# Reading a nanobody against interleukin-1, one mutant at a time

The surface to cover on this interleukin-1, from Perissodactyla (the odd-toed ungulates), mixes exposed arginines with tyrosines, prolines and a few small polar side chains. It offers positive charge, aromatic faces and greasy patches close together. The binder is a nanobody, which reaches its target mainly through three loops: CDR1, CDR2 and CDR3.

Target sequence, possibly one domain of the full protein: MCSLPMARYYIIKDADQKSLYLKAGQLLVGDPDSDNCCAEKICILPNRGLDRTKVPIFLGIQGGSRCLACVETGDGPSLQLEDVNIEDLYKGGEEATRFTFFQRSMGSAFRLEAAAWPGWFLCGPAEPQQPVRLTKESEPSPCTEFYFEQSR

Starting nanobody: QVQLQESGGGLVQAGGSLRLSCAASGHTGSVDIMGWFRQAPGKEREFVGAIIVGGGETSYADSVKDRFTISRDNAKNTVYLEMNNLKPEDTAVYYCAAIKDFYIISKDEDDYDYWGQGTQVTVSS

On the target, the patch includes R8, Y10, R48, R52, Y90, S105, F148 and Q150, plus the stretch from V55 to I57. Residues are numbered sequentially along each chain shown, so the nanobody numbers don't follow an antibody scheme.

Everything here, structures and outcomes alike, is computed by a prediction model rather than measured, and real binding may differ.

The model can't place the starting nanobody on the target with any confidence. Until that changes, there are no contacts to read, only the chemistry of each swap. Each mutant is compared with the working design, the best one so far.

## 1. Y103T/I104M

The prediction's entry for Y103T/I104M lists its effect on binding as unfavorable. The working design stays as it is. Both residues are in CDR3 of the binder. Y103T trades a large aromatic ring for a small side chain that keeps a hydroxyl, while I104M replaces a branched greasy side chain with a longer, more flexible one. Neither version has a reliable pose, so the contacts can't say which swap matters.

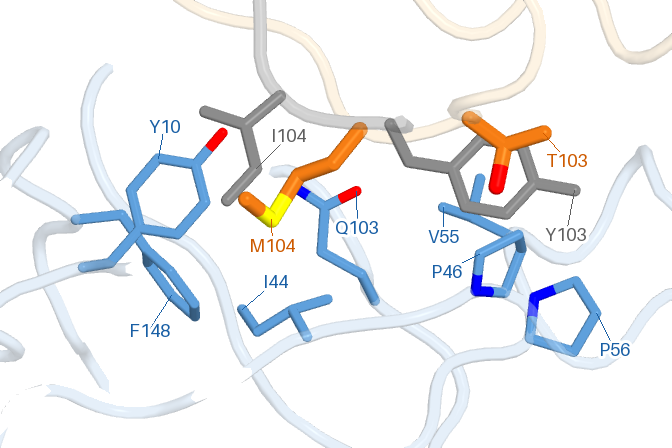
Close-up of Y103T and I104M, with the old side chains in gray, the new ones in orange and target residues in blue, including Y10, P46, V55 and F148. Each close-up shows one of several predicted models, with close polar atoms joined by dashes; some don't hold up in repeat predictions, and the text doesn't count them.

## 2. G54I/E57Q

Predicted affinity annotation (G54I/E57Q): decline from the working design, which is kept. Both positions are in CDR2. G54I puts a bulky greasy side chain where there was none, and E57Q removes a negative charge while keeping nearly the same size and shape. Again the model gives no dependable placement before or after, so the decline can't be assigned to the added bulk or to the lost charge.

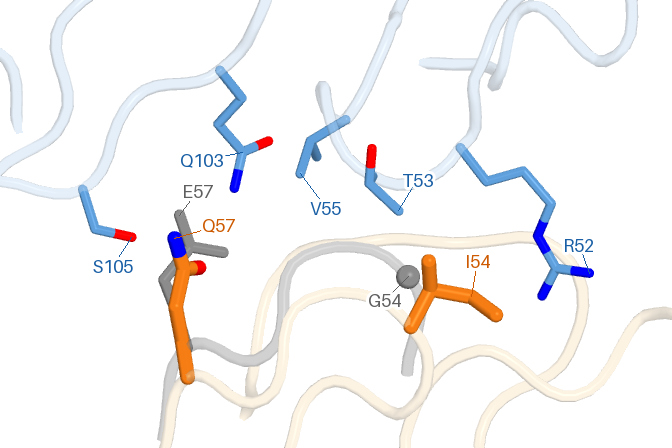
Close-up of G54I and E57Q near target residues R52, T53, V55, Q103 and S105.

## 3. Y103I/I104V

Y103I/I104V, applied to this binder, is predicted to yield a looser binder of the target, and the working design doesn't change. This is the same pair of CDR3 positions as in the first mutant. Here Y103 loses both its ring and its hydroxyl but stays greasy, and I104 gets slightly smaller. The pose remains unreadable, so no contact explains the result.

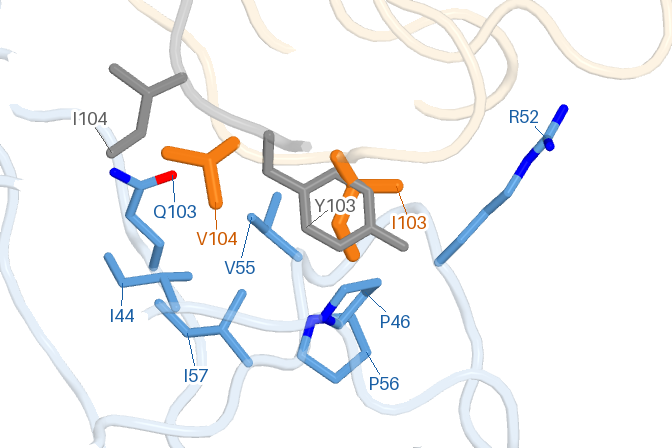
Close-up of Y103I and I104V, with target residues I44, P46, R52, V55, P56, I57 and Q103.

## 4. G54T/S106T

Log, as predicted: mut=G54T/S106T vs ref=the working design -> worse. Neither swap is carried forward. G54T adds a branched, polar side chain to CDR2. S106T, in CDR3, is the milder change, since it keeps the hydroxyl and adds a methyl group. Without a trustworthy pose on either side of the comparison, the cause stays open.

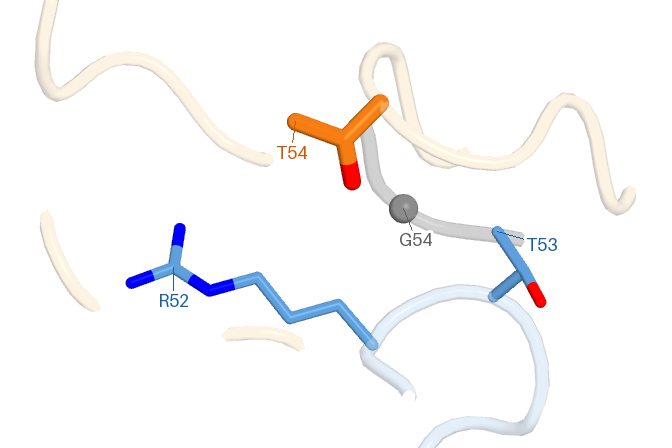
Close-up of G54T beside target residues R52 and T53.

## 5. E57L/Y103W

The modelled effect of E57L/Y103W on binding is listed as unfavorable, so the working design stands. E57L turns a charged CDR2 side chain into a greasy one. Y103W keeps an aromatic group in CDR3 but makes it larger and removes the tyrosine hydroxyl. With no confident placement, it isn't possible to tell whether one swap or both do the harm.

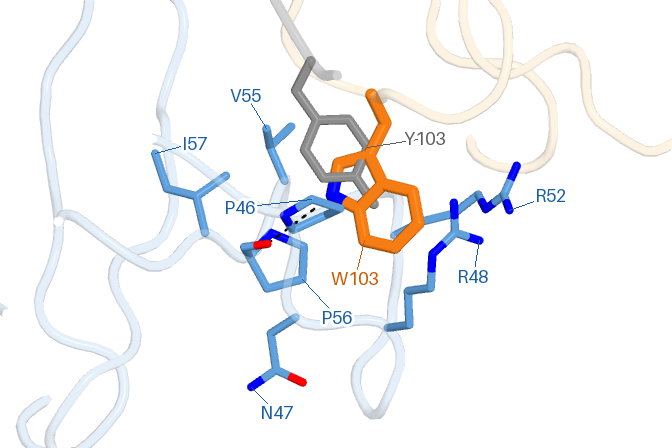
Close-up of Y103W, with target residues P46, N47, R48, R52, V55, P56 and I57.

## 6. S30A/D32V

Predicted affinity annotation (S30A/D32V): decline from the working design, which carries on unchanged. Both residues belong to CDR1. S30A removes a hydroxyl, and D32V replaces a negative charge with a greasy side chain. The target's patch is rich in arginine, so losing an acid could plausibly hurt, but that is an inference from charge alone. The model shows no contact to support it.

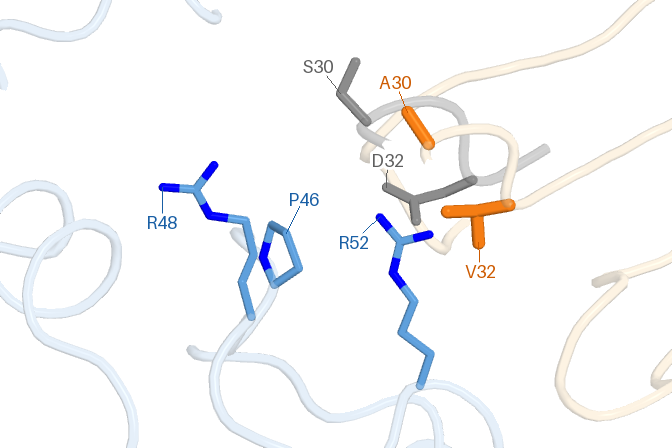
Close-up of S30A and D32V, with target residues P46, R48 and R52.

## 7. D101R/D111A

D101R/D111A is expected to yield a looser binder of the target, and neither swap is kept. Both remove an acid from CDR3. D101R goes further by reversing the charge, while D111A leaves only a small methyl group. Placing a positive side chain near the target's arginines could cause repulsion, though the unreadable pose can't confirm it or separate the two swaps.

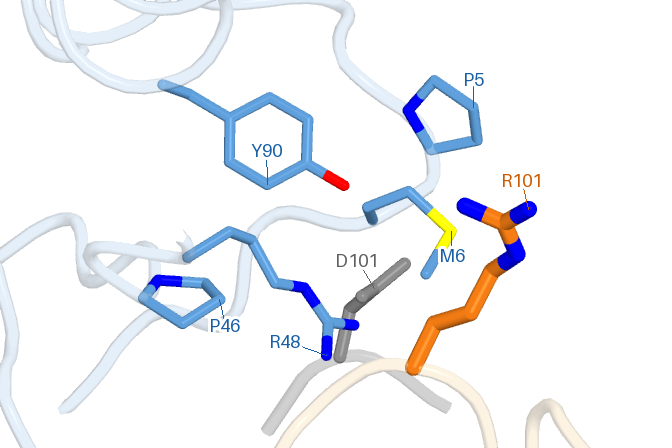
Close-up of D101R, with target residues P5, M6, P46, R48 and Y90.

## 8. Y103H

Log, as predicted: mut=Y103H vs ref=the working design -> worse. The working design is retained. This swap comes alone, so the decline belongs to it. Histidine is aromatic, like tyrosine, but smaller and without the hydroxyl. The inference is that an aromatic ring by itself isn't enough at this CDR3 position. What tyrosine does there can't yet be seen, because the pose is still uncertain.

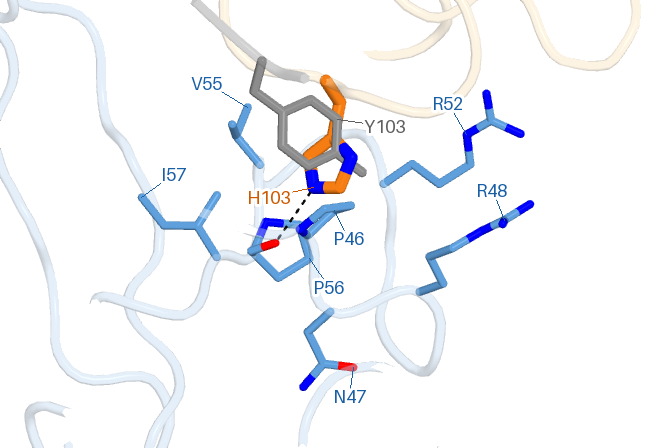
Close-up of Y103H, with target residues P46, N47, R48, R52, V55, P56 and I57.

## 9. S30D/S106D

The prediction lists the effect of S30D/S106D on binding as favorable, and this mutant becomes the working design. Contacts can now be read. In CDR1, D30 forms a salt bridge with the target's R48, and its backbone hydrogen-bonds to the same residue. In CDR3, D106 only grazes R8 and Q150. Opposite charges make D30 the more visible contributor, but the swaps arrive together, so the gain can't be credited to either.

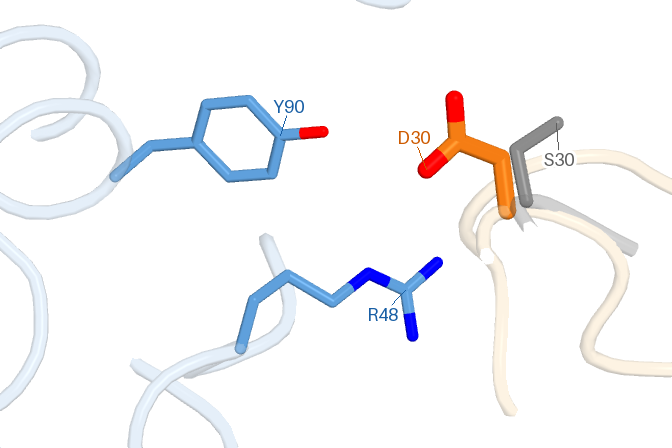
Close-up of S30D, with target residues R48 and Y90.

## 10. Y103N/D111N

Predicted affinity annotation (Y103N/D111N): large decline from the working design, which is kept. Before the swaps, Y103 nestles against the target's P46, V55, P56 and I57, hydrogen-bonds to R48, and makes a backbone hydrogen bond to Q103. D111 makes a backbone hydrogen bond to R8 and another hydrogen bond to Q150. In the mutant, neither position has a readable placement. Asparagine is too small and polar to replace tyrosine's broad greasy contact, a likely part of the loss, but D111N may share the blame.

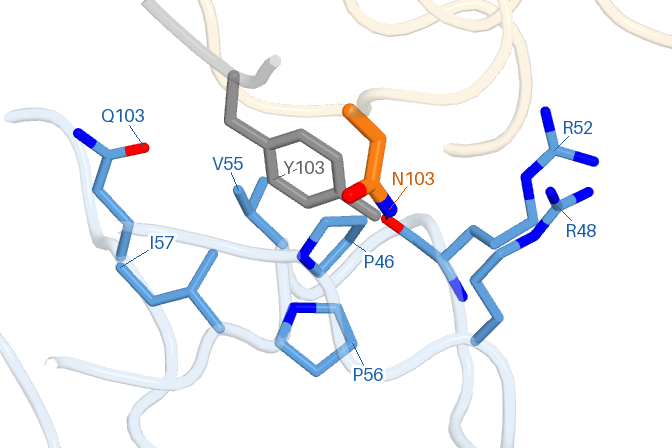
Close-up of Y103N, with target residues P46, R48, R52, V55, P56, I57 and Q103.

## 11. G54A/F102Y

G54A/F102Y is predicted to yield a looser binder of the target, so the working design remains. G54, in CDR2, has only slight contact with the target's R52 and T53. F102, in CDR3, lies against R8 and Y10. Both sets of contacts disappear from view as the pose becomes unreliable. F102Y merely adds a hydroxyl to the ring and G54A a single methyl group, and this pair doesn't show which one does the damage.

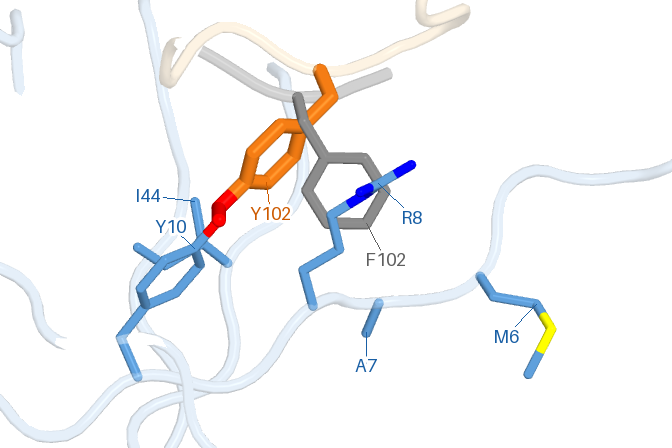
Close-up of F102Y, with target residues M6, A7, R8, Y10 and I44.

## 12. G54A

Log, as predicted: mut=G54A vs ref=the working design -> worse. Nothing is carried forward. With G54A on its own, the model again loses its confident pose, so this swap is harmful without any help from F102Y. The slight contacts with R52 and T53 don't fully explain that. One cautious inference is that there is little room for a side chain here, which also fits the declines seen with isoleucine and threonine.

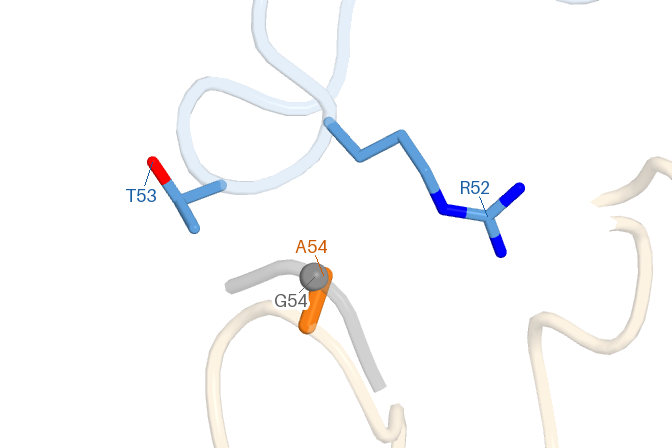
Close-up of G54A, with target residues R52 and T53.

## 13. F102S

The modelled entry for F102S lists its effect on binding as strongly favorable, and it joins the working design. The phenyl ring against the target's R8 and Y10 gives way to a small serine that hydrogen-bonds to Y10. Elsewhere in CDR3, D101 now rests against Y90 and D111 forms a salt bridge with R152, while Y103 loses its hydrogen bond to R48. A small polar side chain seems to suit this spot better than a bulky ring.

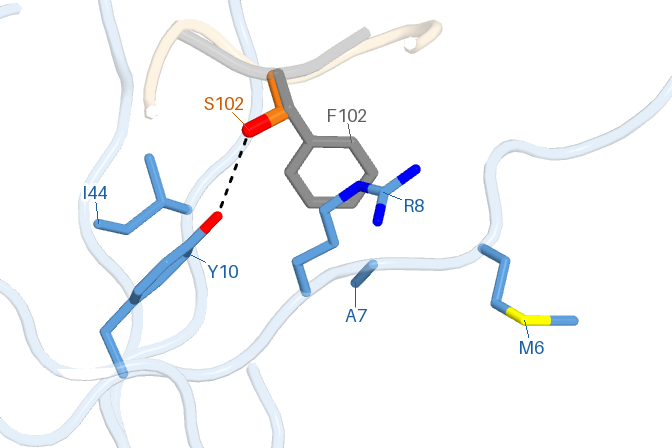
Close-up of F102S, with target residues M6, A7, R8, Y10 and I44.

## 14. S102G/I104L

Predicted affinity annotation (S102G/I104L): large decline from the working design, which stays. S102G loses the hydrogen bond to the target's Y10, leaving faint contact with R8 and Y10. I104L still sits against Y10 and F148, and also reaches F110. K100 even gains a backbone hydrogen bond to R8. The missing serine hydroxyl is the clearest loss, but the pair doesn't isolate it.

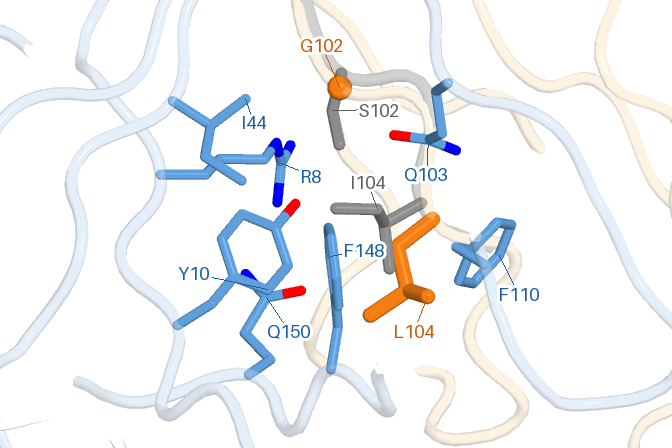
Close-up of S102G and I104L, with target residues R8, Y10, I44, Q103, F110, F148 and Q150.

## 15. E57L/S102L

E57L/S102L is expected to yield a much looser binder of the target, and the working design is unchanged. Before the swaps, E57 rests against the target's S105 and S102 hydrogen-bonds to Y10. Afterwards, neither leucine has a dependable placement. Leucine can't hydrogen-bond through its side chain, so the Y10 bond can't be replaced in kind. How much each swap costs remains unknown.

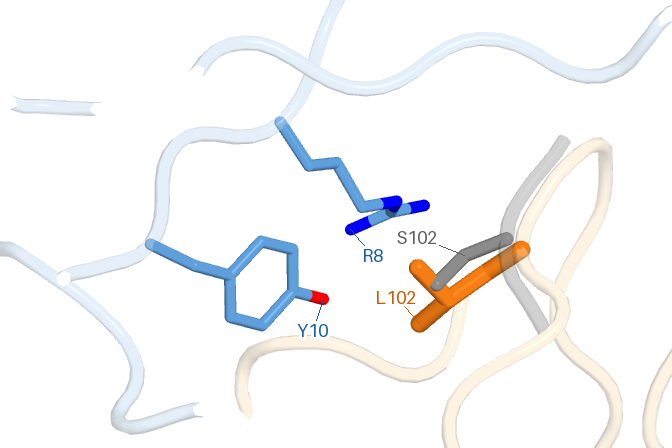
Close-up of S102L, with target residues R8 and Y10.

## 16. D101E/D108F

Log, as predicted: mut=D101E/D108F vs ref=the working design -> worse. Neither is adopted. D101 starts with a salt bridge to the target's R48, a hydrogen bond to Y90 and contact with P46 and Y90. E101 keeps the Y90 bond and the P46 and Y90 contacts and adds P5, but loses the salt bridge. D108 also has a salt bridge, to R152, which an uncharged phenylalanine can't make. Two lost charge pairs fit the decline, without ranking them.

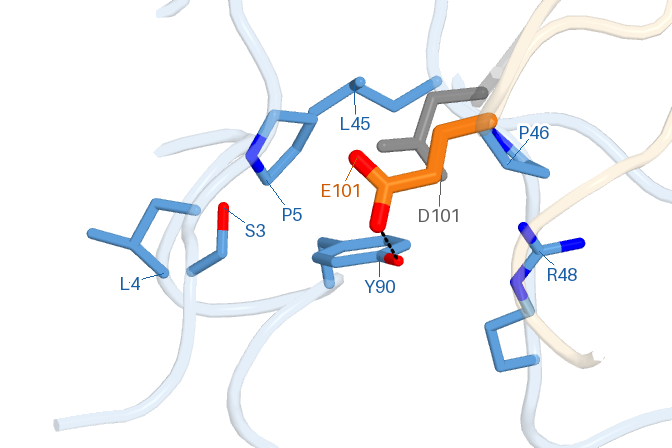
Close-up of D101E, with target residues S3, L4, P5, L45, P46, R48 and Y90.

## 17. E57T/D106S

The prediction lists the effect of E57T/D106S on binding as favorable, and the pair becomes the working design. T57 keeps E57's contact with the target's S105 and adds a hydrogen bond to it. D106 barely meets Q150, and S106 has no lasting contact. V53 now lies against R52, while D101 loses its P46 contact and D111 its hydrogen bond to Q150. A short polar side chain appears to suit S105, although the credit is formally shared.

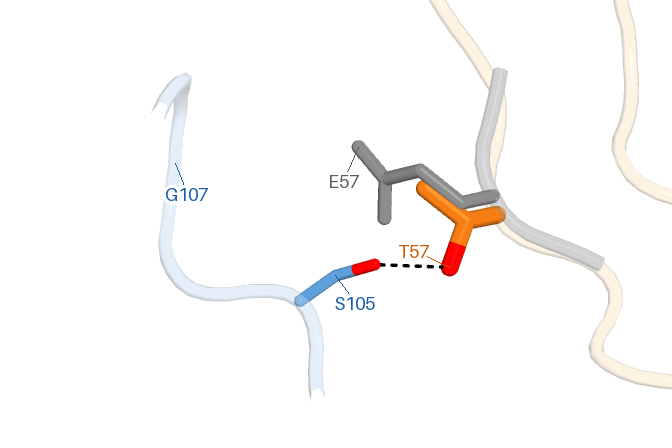
Close-up of E57T, with target residues S105 and G107.

## 18. G55A

Predicted affinity annotation (G55A): no clear departure from the working design, which is kept. G55, in CDR2, lightly touches the target's R52, T53 and V55, and A55 keeps only the last two. D101 regains contact with P46. Against that, G29 loses its backbone hydrogen bond to R52, V53 its contact with R52, and T57 its hydrogen bond to S105. Those losses would suggest a decline, so the contacts don't explain the near tie.

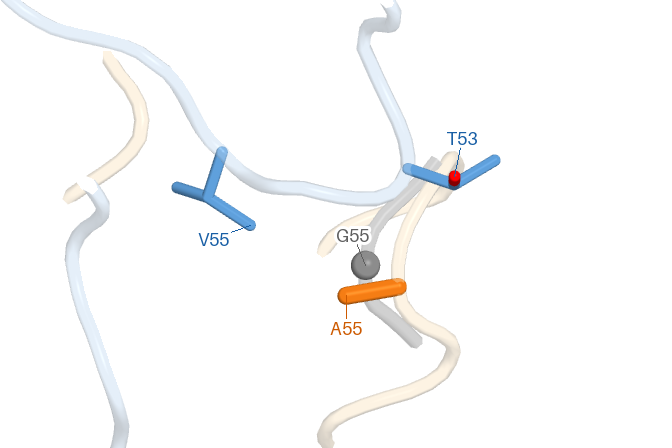
Close-up of G55A, with target residues T53 and V55.

## The final design and what this target wants

The best design overall is the E57T/D106S mutant, predicted to bind far better than the start. Since position 106 has returned to serine, it differs from the start only by S30D, E57T and F102S.

Final nanobody: QVQLQESGGGLVQAGGSLRLSCAASGHTGDVDIMGWFRQAPGKEREFVGAIIVGGGTTSYADSVKDRFTISRDNAKNTVYLEMNNLKPEDTAVYYCAAIKDSYIISKDEDDYDYWGQGTQVTVSS

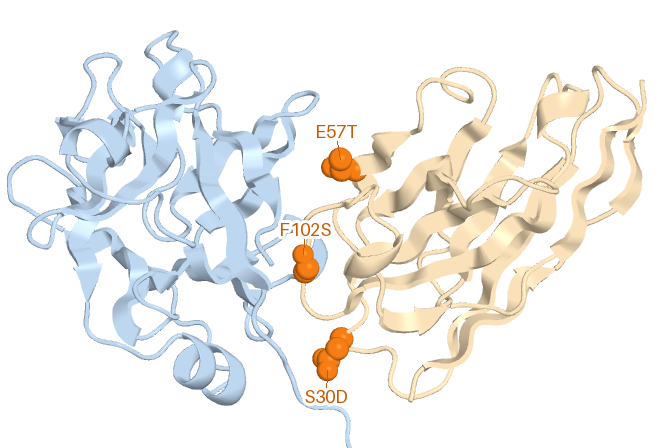
The whole final complex, with the target in pale blue, the binder in pale orange and the side chains that differ from the start as orange spheres.

The predictions favor acids facing the target's arginines. In the final model, D30 pairs with R48, D32 with R48 and R52, D101 with R48, and D113 with R8. Replacements at D32, D101 and D111 all accompany declines, though always alongside another swap.

Y103 is the greasy anchor in CDR3, set against P46, V55, P56 and I57. Threonine, isoleucine, tryptophan, histidine and asparagine all fare worse there, with histidine the only one tested alone. Keep the tyrosine. Next to it, I104 sits against Y10 and F148. Methionine, valine and leucine each appear in a losing pair, so isoleucine is the safer choice, not a proven need.

Position 102 favors serine, small and able to hydrogen-bond to Y10. Phenylalanine is clearly worse, while glycine, leucine and tyrosine appear only in losing pairs. At position 57, threonine looks best for meeting S105. Leucine and glutamine do poorly in combination.

Leave G54 without a side chain, since even alanine alone is predicted to hurt. G55 tolerates alanine but gains nothing from it. Position 106 is unsettled: both aspartate and serine appear in winning pairs, and neither makes much contact.

In short, the predictions favor acids for the arginines, tyrosine for the greasy patch and small hydroxyl side chains for Y10 and S105. They advise against bulk at 54 and 102, and against giving up the acids in CDR1 and CDR3.